Interviewer: The target is pyrimidine/purine nucleoside phosphorylase from Nitrosomonadales: MSDRIDNVSVGKKANVFFDGKCVSHSVFFPDGSRKTVGVVLPHSKLTFNVGTPELMEISGGTCQVRIAGESGFKTYAEGSSFSVAANGSFDIHTDADAVHYVCSFG

The starting nanobody, numbered sequentially along its chain, is: QVQLQESGGGLVQAGGSLRLSCAASGNISNIGYMGWYRQAPGKEREFVAGIEGDITLYADSVKGRFTISRDNAKNTVYLQMNSLKPEDTAVYYCAAEDLLTHRRYWGQGTQVTVSS

Backbone model:
Amino acid sequence: MSDRIDNVSVGKKANVFFDGKCVSHSVFFPDGSRKTVGVVLPHSKLTFNVGTPELMEISGGTCQVRIAGESGFKTYAEGSSFSVAANGSFDIHTDADAVHYVCSFG
Amino acid sequence: QVQLQESGGGLVQAGGSLRLSCAASGNISNIGYMGWYRQAPGKEREFVAGIEGDITLYADSVKGRFTISRDNAKNTVYLQMNSLKPEDTAVYYCAAEDLLTHRRYWGQGTQVTVSS
């Protein structure tokens, strides 16, 4: 996994969700596509509902994730990823470390 | 839910200008990205321009000729189309996306016809 995304524009104003427990920036590629790069703060238990298919790539830290329809939580560490179908959801739990991610969607 | 209403389409001579509008209504508090797409007969829908916050994006084919802008107070996005060419003829669709869920909403489309 590369430590950076090249050749993008970055929205300076952060997207802030869940009372500040999840913060991301939108990044924009030359072809018009977009991703978000974000952080889930330590000691967070969040539920994400998705409208379009999503790929979550963990770029730092370790989290526990339960995707709706699956039996339980699985561990996702740096370098791992998971996908969520359109109109799906997932729970994400963080412990002492923040979890860093790249979200691709669409 | 989110509703998008487009307006401003029509017939225009090559080299002319047209301004499209797209007003968003409904549960729009988390709508961030808005954009314009177009579909010519027999072709796939293609990206034209997008805006999120202060960031604007353009397809190569429209750079320098089209300008996207947004009035946040009116929840309306605009597409100023200058130096129009016959190849710009298409149905133009407005799109909006939720910042958290990334659900995309589409307008009904407005026809733009550029005659030579």

Designer: All structures and binding changes here are computed predictions, not experimental observations.

Interviewer: The binder's Y33, in CDR1, rests against the target's R34. Should I expect Y33F to boost binding?

Designer: No, expect a decline. The mutant has no reliably predicted pose. Phenylalanine keeps the ring and loses only the hydroxyl, which suggests that this polar group matters beside the arginine.

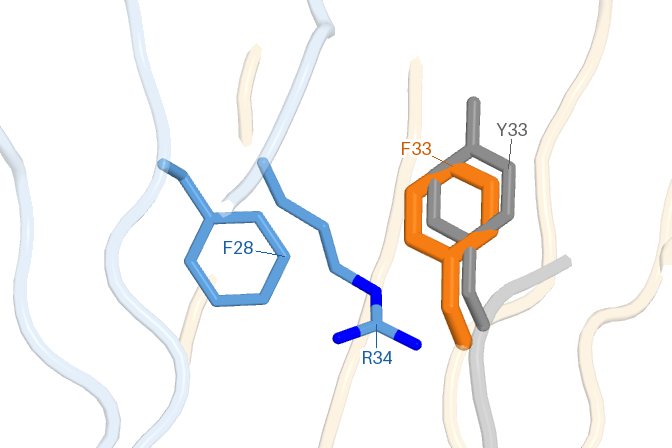
Y33F near target F28 and R34, with the old side chain gray, the new one orange and target residues blue. These views use one predicted model apiece and draw its polar contacts as dashes; the discussion ignores those that don't recur across predictions.

Interviewer: In CDR3, the binder's L100 touches target F17, F18 and F48. Does L100I improve binding?

Designer: No, predicted binding gets worse, and the binder's placement becomes uncertain. Isoleucine is just as hydrophobic but branches closer to the backbone, a shape that may fit these rings poorly.

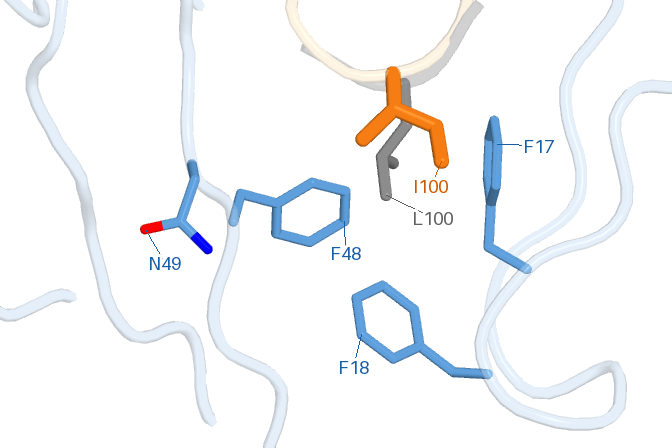
L100I beside target F17, F18, F48 and N49.

Interviewer: The binder's R103, also in CDR3, lies against target G51. Is R103W an improvement or a regression?

Designer: A predicted regression, with no dependable pose. A broad, rigid indole may be harder to accommodate along this target loop than a flexible, charged arginine.

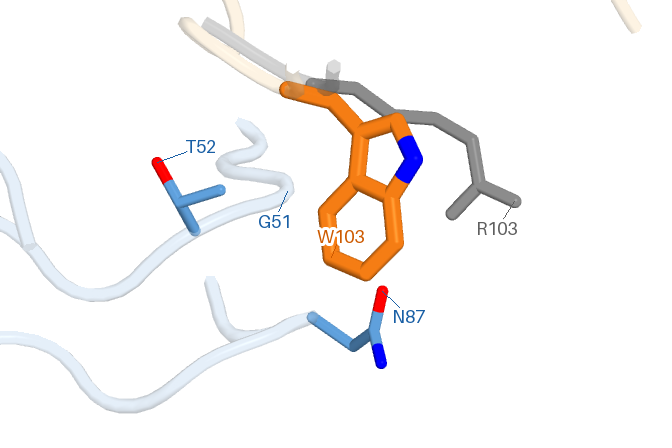
R103W with target G51, T52 and N87.

Interviewer: The binder's CDR3 residue L99 contacts target F17. Any binding penalty from L99Y?

Designer: Yes, a penalty is predicted, and no clear arrangement emerges. Pairing two aromatic rings can be favorable, but tyrosine may be too bulky for this spot.

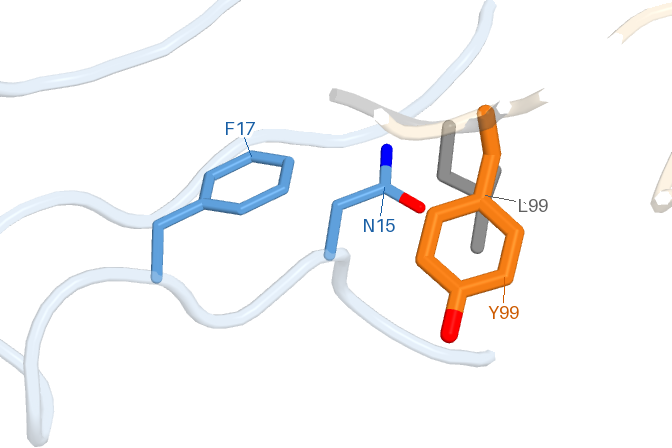
L99Y near target N15 and F17.

Interviewer: T101 in the binder's CDR3 touches target N49 and V50, and its backbone hydrogen-bonds to that of target G51. Should I expect a boost from T101N?

Designer: No, a decline is likely, and the mutant cannot be placed with confidence. Asparagine could make the same backbone bond, but threonine's branched side chain may help position the loop for it.

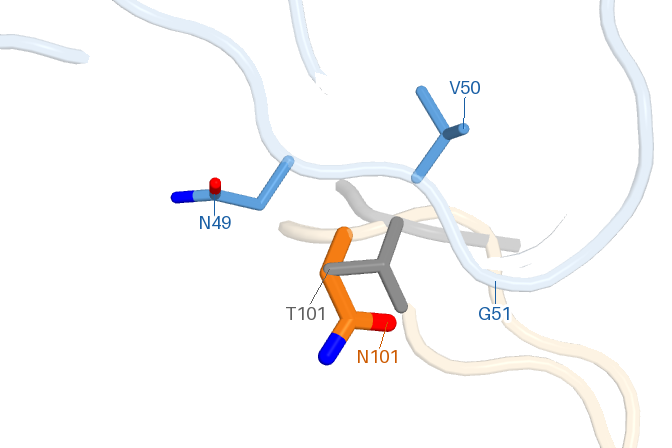
T101N alongside target N49, V50 and G51.

Interviewer: Does T101D, replacing that same threonine beside target N49 to G51, improve binding?

Designer: No, it makes computed binding worse, again without a settled pose. Neutral and charged replacements both lose ground, pointing to threonine's shape or methyl group. The starting design remains the current lead.

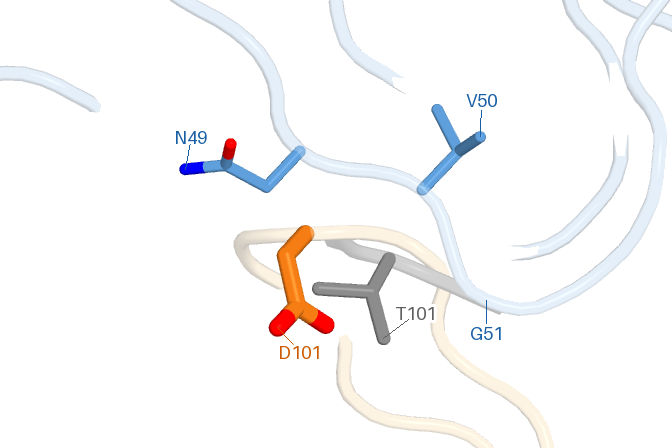
T101D alongside target N49, V50 and G51.

Interviewer: In CDR2, the binder's I55 leans on target F28. Is I55V an improvement or a regression over the current lead?

Designer: A predicted improvement, so it becomes the current lead. V55 still meets F28, and the binder's E97 gains contact with target F105. Trimming one carbon may let the binder settle differently while preserving the hydrophobic contact.

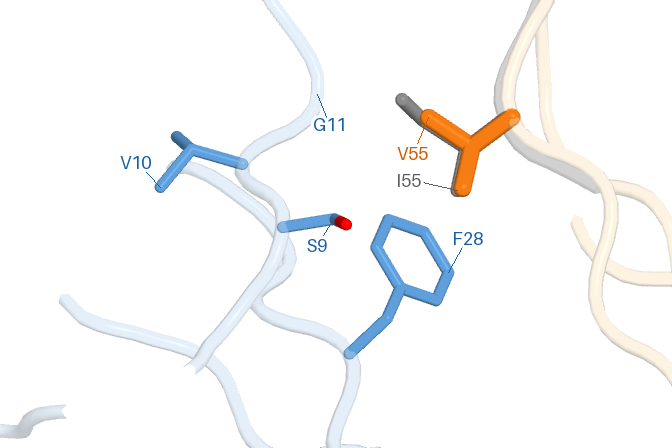
I55V with target S9, V10, G11 and F28.

Interviewer: The binder's R104, in CDR3, sits close to another positive charge, target R34. Any binding penalty from R104K?

Designer: None; it's a predicted bonus, and the mutation is kept. K104 remains near R34, while binder E52 loses its salt bridge to R34 and binder E97 loses its contact with target F105. Lysine's smaller charged tip might be easier to tolerate, but the contacts don't explain the gain.

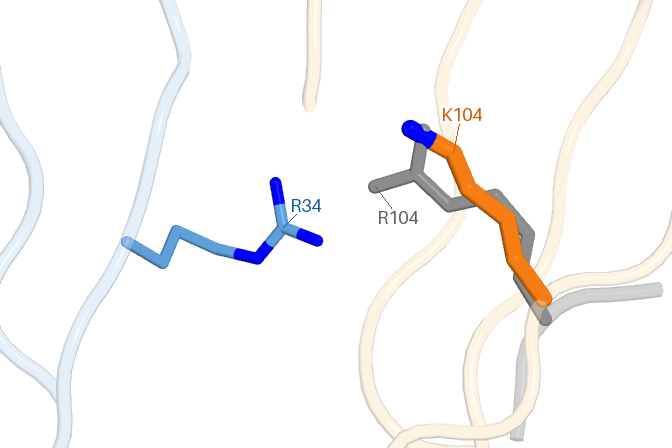
R104K next to target R34.

Interviewer: With I55V and R104K in place, binder L100 still touches target F17, F18 and F48. Should I expect L100I to boost binding in this setting?

Designer: No, expect a steep decline, with no trustworthy pose. The same swap loses in two backgrounds, strengthening the inference that this aromatic patch distinguishes shapes even among side chains of equal size.

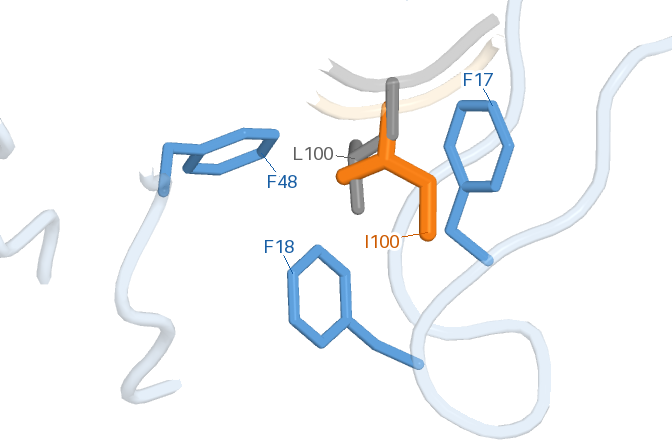
L100I among target F17, F18 and F48.

Interviewer: The binder's L57, in CDR2, sits against target F28. Does L57I improve binding?

Designer: Yes, according to the prediction, and it joins the current lead. I57 retains the F28 contact without adding partners, so the reason is unclear. Its branching may suit the local backbone or the ring's surface. The swap that hurts at position 100 helps here.

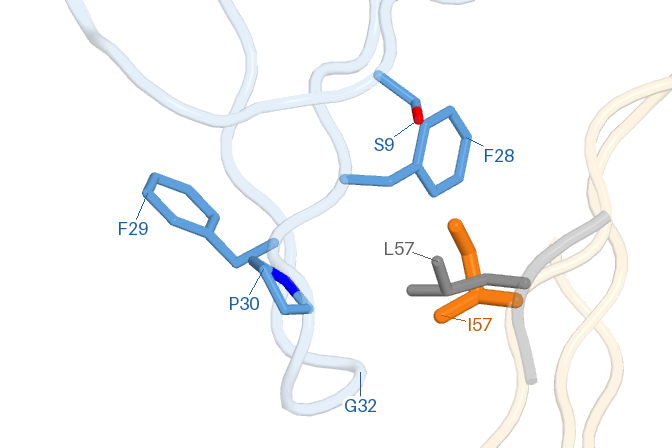
L57I with target S9, F28, F29, P30 and G32.

Interviewer: Binder L99 now touches target N15 as well as F17. Is the L99Q mutant an improvement or a regression?

Designer: A large predicted regression, leaving the pose unresolved. Glutamine could in principle hydrogen-bond to N15, but its amide is probably a poor substitute for leucine's nonpolar surface against F17.

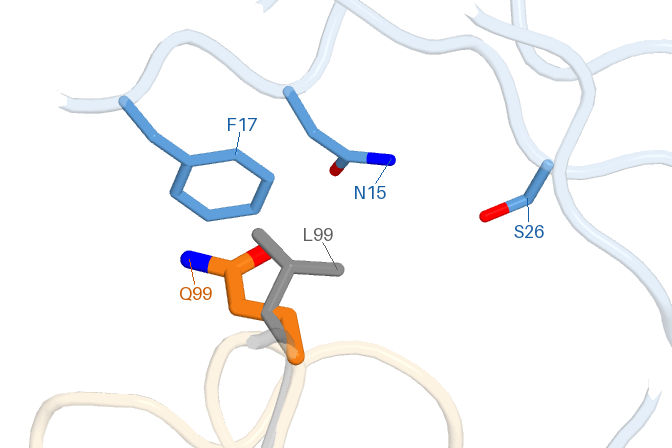
L99Q near target N15, F17 and S26.

Interviewer: Binder Y33 still lies against target R34. Any binding penalty from Y33M?

Designer: Yes, a heavy one is predicted, with no reliable placement. Methionine is flexible and lacks the flat aromatic face that can favor an arginine neighbor, which may explain the loss.

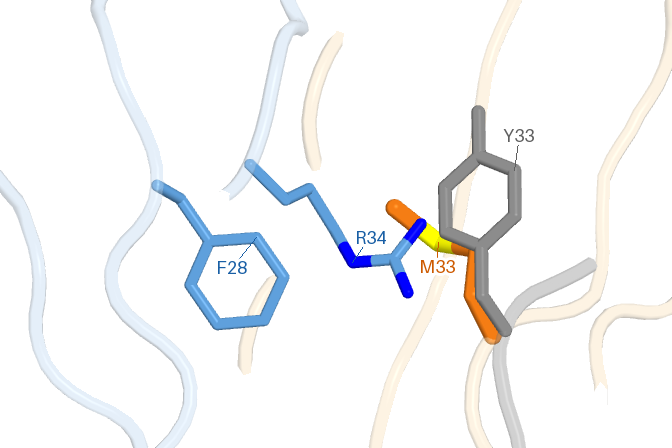
Y33M beside target F28 and R34.

Interviewer: The binder's E52, in CDR2, hydrogen-bonds to target S26 and touches F28. Should I expect E52Y to boost binding?

Designer: No, expect a sharp decline. The modelled complex is too uncertain to show new contacts. A large ring may crowd the space beside F28 and put its hydroxyl in the wrong place for S26.

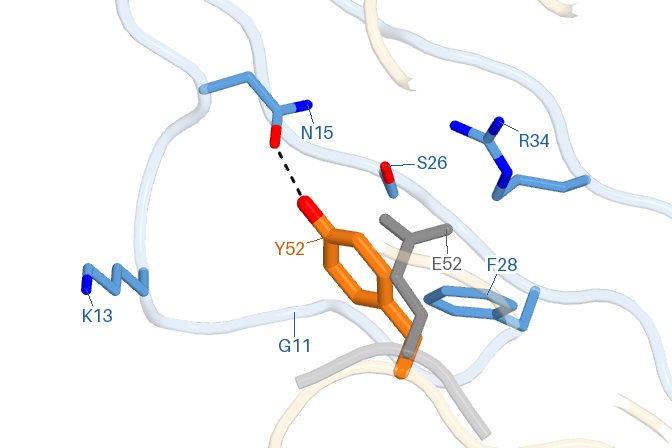
E52Y with target G11, K13, N15, S26, F28 and R34.

Interviewer: Y33E puts a negative charge where the binder's tyrosine meets target R34. Does it improve binding?

Designer: No, predicted binding is far worse, and no convincing pose supports a salt bridge. An opposite charge apparently cannot replace what the tyrosine ring provides.

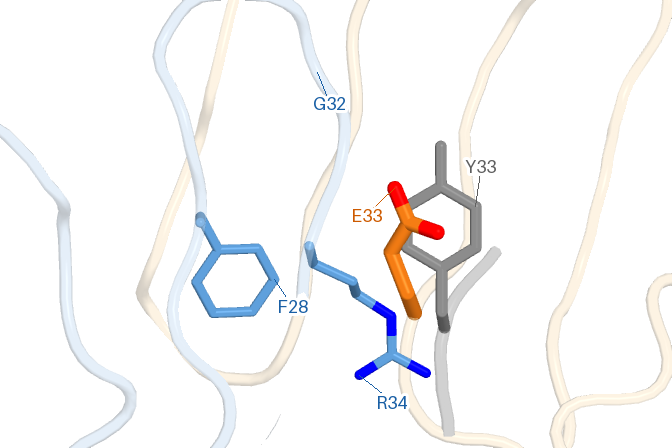
Y33E near target F28, G32 and R34.

Interviewer: In the current lead, binder L100 contacts target F17 and F48. Is L100G an improvement or a regression?

Designer: A severe regression in the predictions, with the binder's position undetermined. Glycine removes the side chain, probably leaving those rings uncovered and making CDR3 floppier.

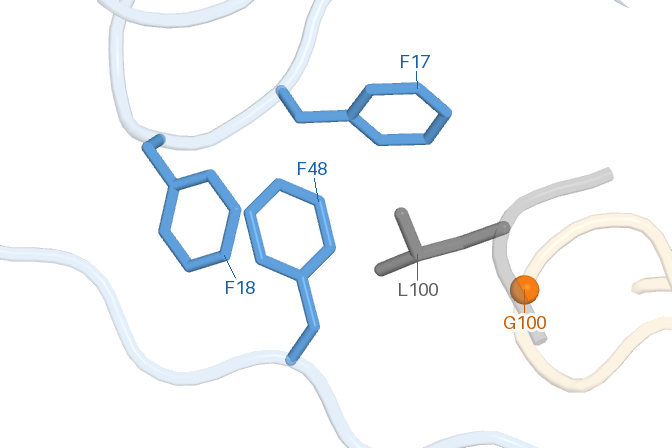
L100G beside target F17, F18 and F48.

Interviewer: Binder E52 still hydrogen-bonds to target S26 and rests on F28. Any binding penalty from E52Q?

Designer: None; a bonus is predicted, and the current lead takes it on. Q52 keeps both contacts. Elsewhere, binder E97 regains target F105, and binder H102 forms a hydrogen bond to target E54. With the earlier salt bridge already gone, a neutral side chain of similar shape may cost less to bury.

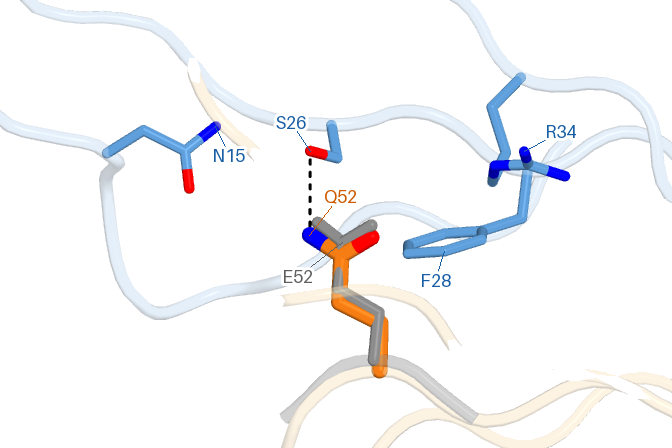
E52Q with target N15, S26, F28 and R34.

Interviewer: Binder L99 continues to meet target N15 and F17. Should I expect L99F to boost binding?

Designer: No, expect a large drop, without a credible pose for the mutant. Taken with tyrosine and glutamine, this suggests that the position needs a nonpolar side chain more compact than an aromatic ring.

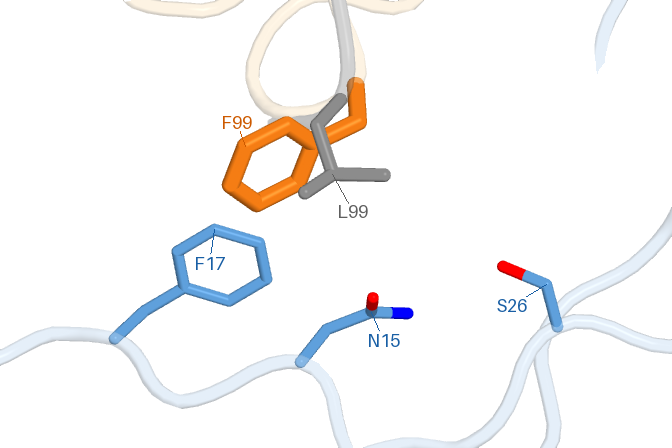
L99F laid onto the earlier design's pose, with target N15, F17 and S26.

Interviewer: Y33W enlarges the binder's ring that rests on target R34. Does it improve binding?

Designer: No, it's predicted to be roughly neutral, so the current lead keeps tyrosine. W33 touches R34 and also reaches target F28, but the extra contact brings no clear benefit. Tyrosine and tryptophan both combine an aromatic face with a hydrogen-bond donor, which may be what separates them from phenylalanine, methionine and glutamate.

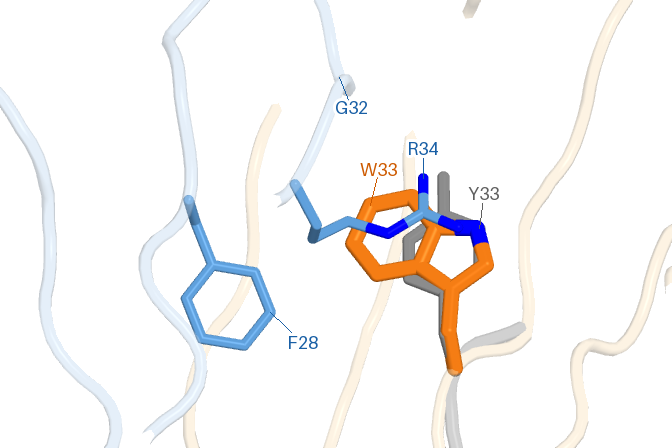
Y33W near target F28, G32 and R34.

Interviewer: Which design comes out best overall?

Designer: The one carrying I55V, R104K, L57I and E52Q. Its predicted binding is far better than the starting design's, and its interface is modelled with confidence. Its sequence is: QVQLQESGGGLVQAGGSLRLSCAASGNISNIGYMGWYRQAPGKEREFVAGIQGDVTIYADSVKGRFTISRDNAKNTVYLQMNSLKPEDTAVYYCAAEDLLTHRKYWGQGTQVTVSS

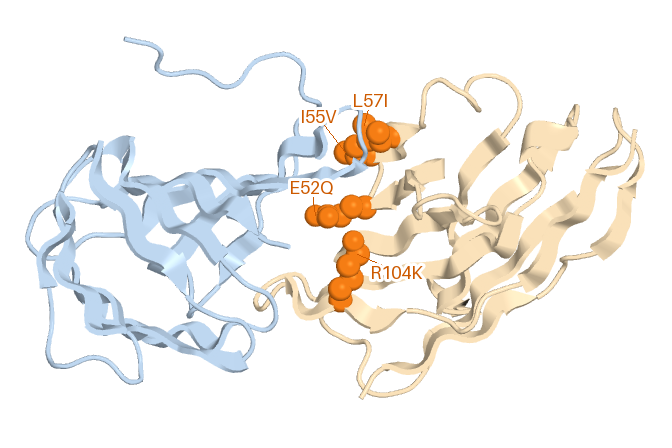
The whole final complex, with the target pale blue, the binder pale orange and side chains that differ from the start as orange spheres.

Interviewer: What does this target want from a binder?

Designer: The predictions favor closely fitted aliphatic side chains over its phenylalanines. In the binder's CDR3, that means L99 against target N15 and F17, and L100 against target F17 and F48. In CDR2, it means the beta-branched V55 and I57 on target F28, with a neutral Q52 hydrogen-bonding to target S26.

Around target R34, they favor tyrosine or tryptophan at binder position 33 and lysine over arginine at 104. They also favor keeping binder T101, whose backbone pairs with target G51, and R103, which hydrogen-bonds to target N87 in the final complex. Binder E97 forms a salt bridge with target R34, binder H102 meets target E54 and F105, and framework F47 touches target D31 and G32, though no mutant tests those three positions.

The predictions argue against aromatic rings or glutamine at binder position 99, isoleucine or glycine at 100, asparagine or aspartate at 101, bulky rings at 52 or 103, and losing either the ring or its polar group at 33. What they reward is small adjustment of shape and charge around an intact hydrophobic CDR3 tip.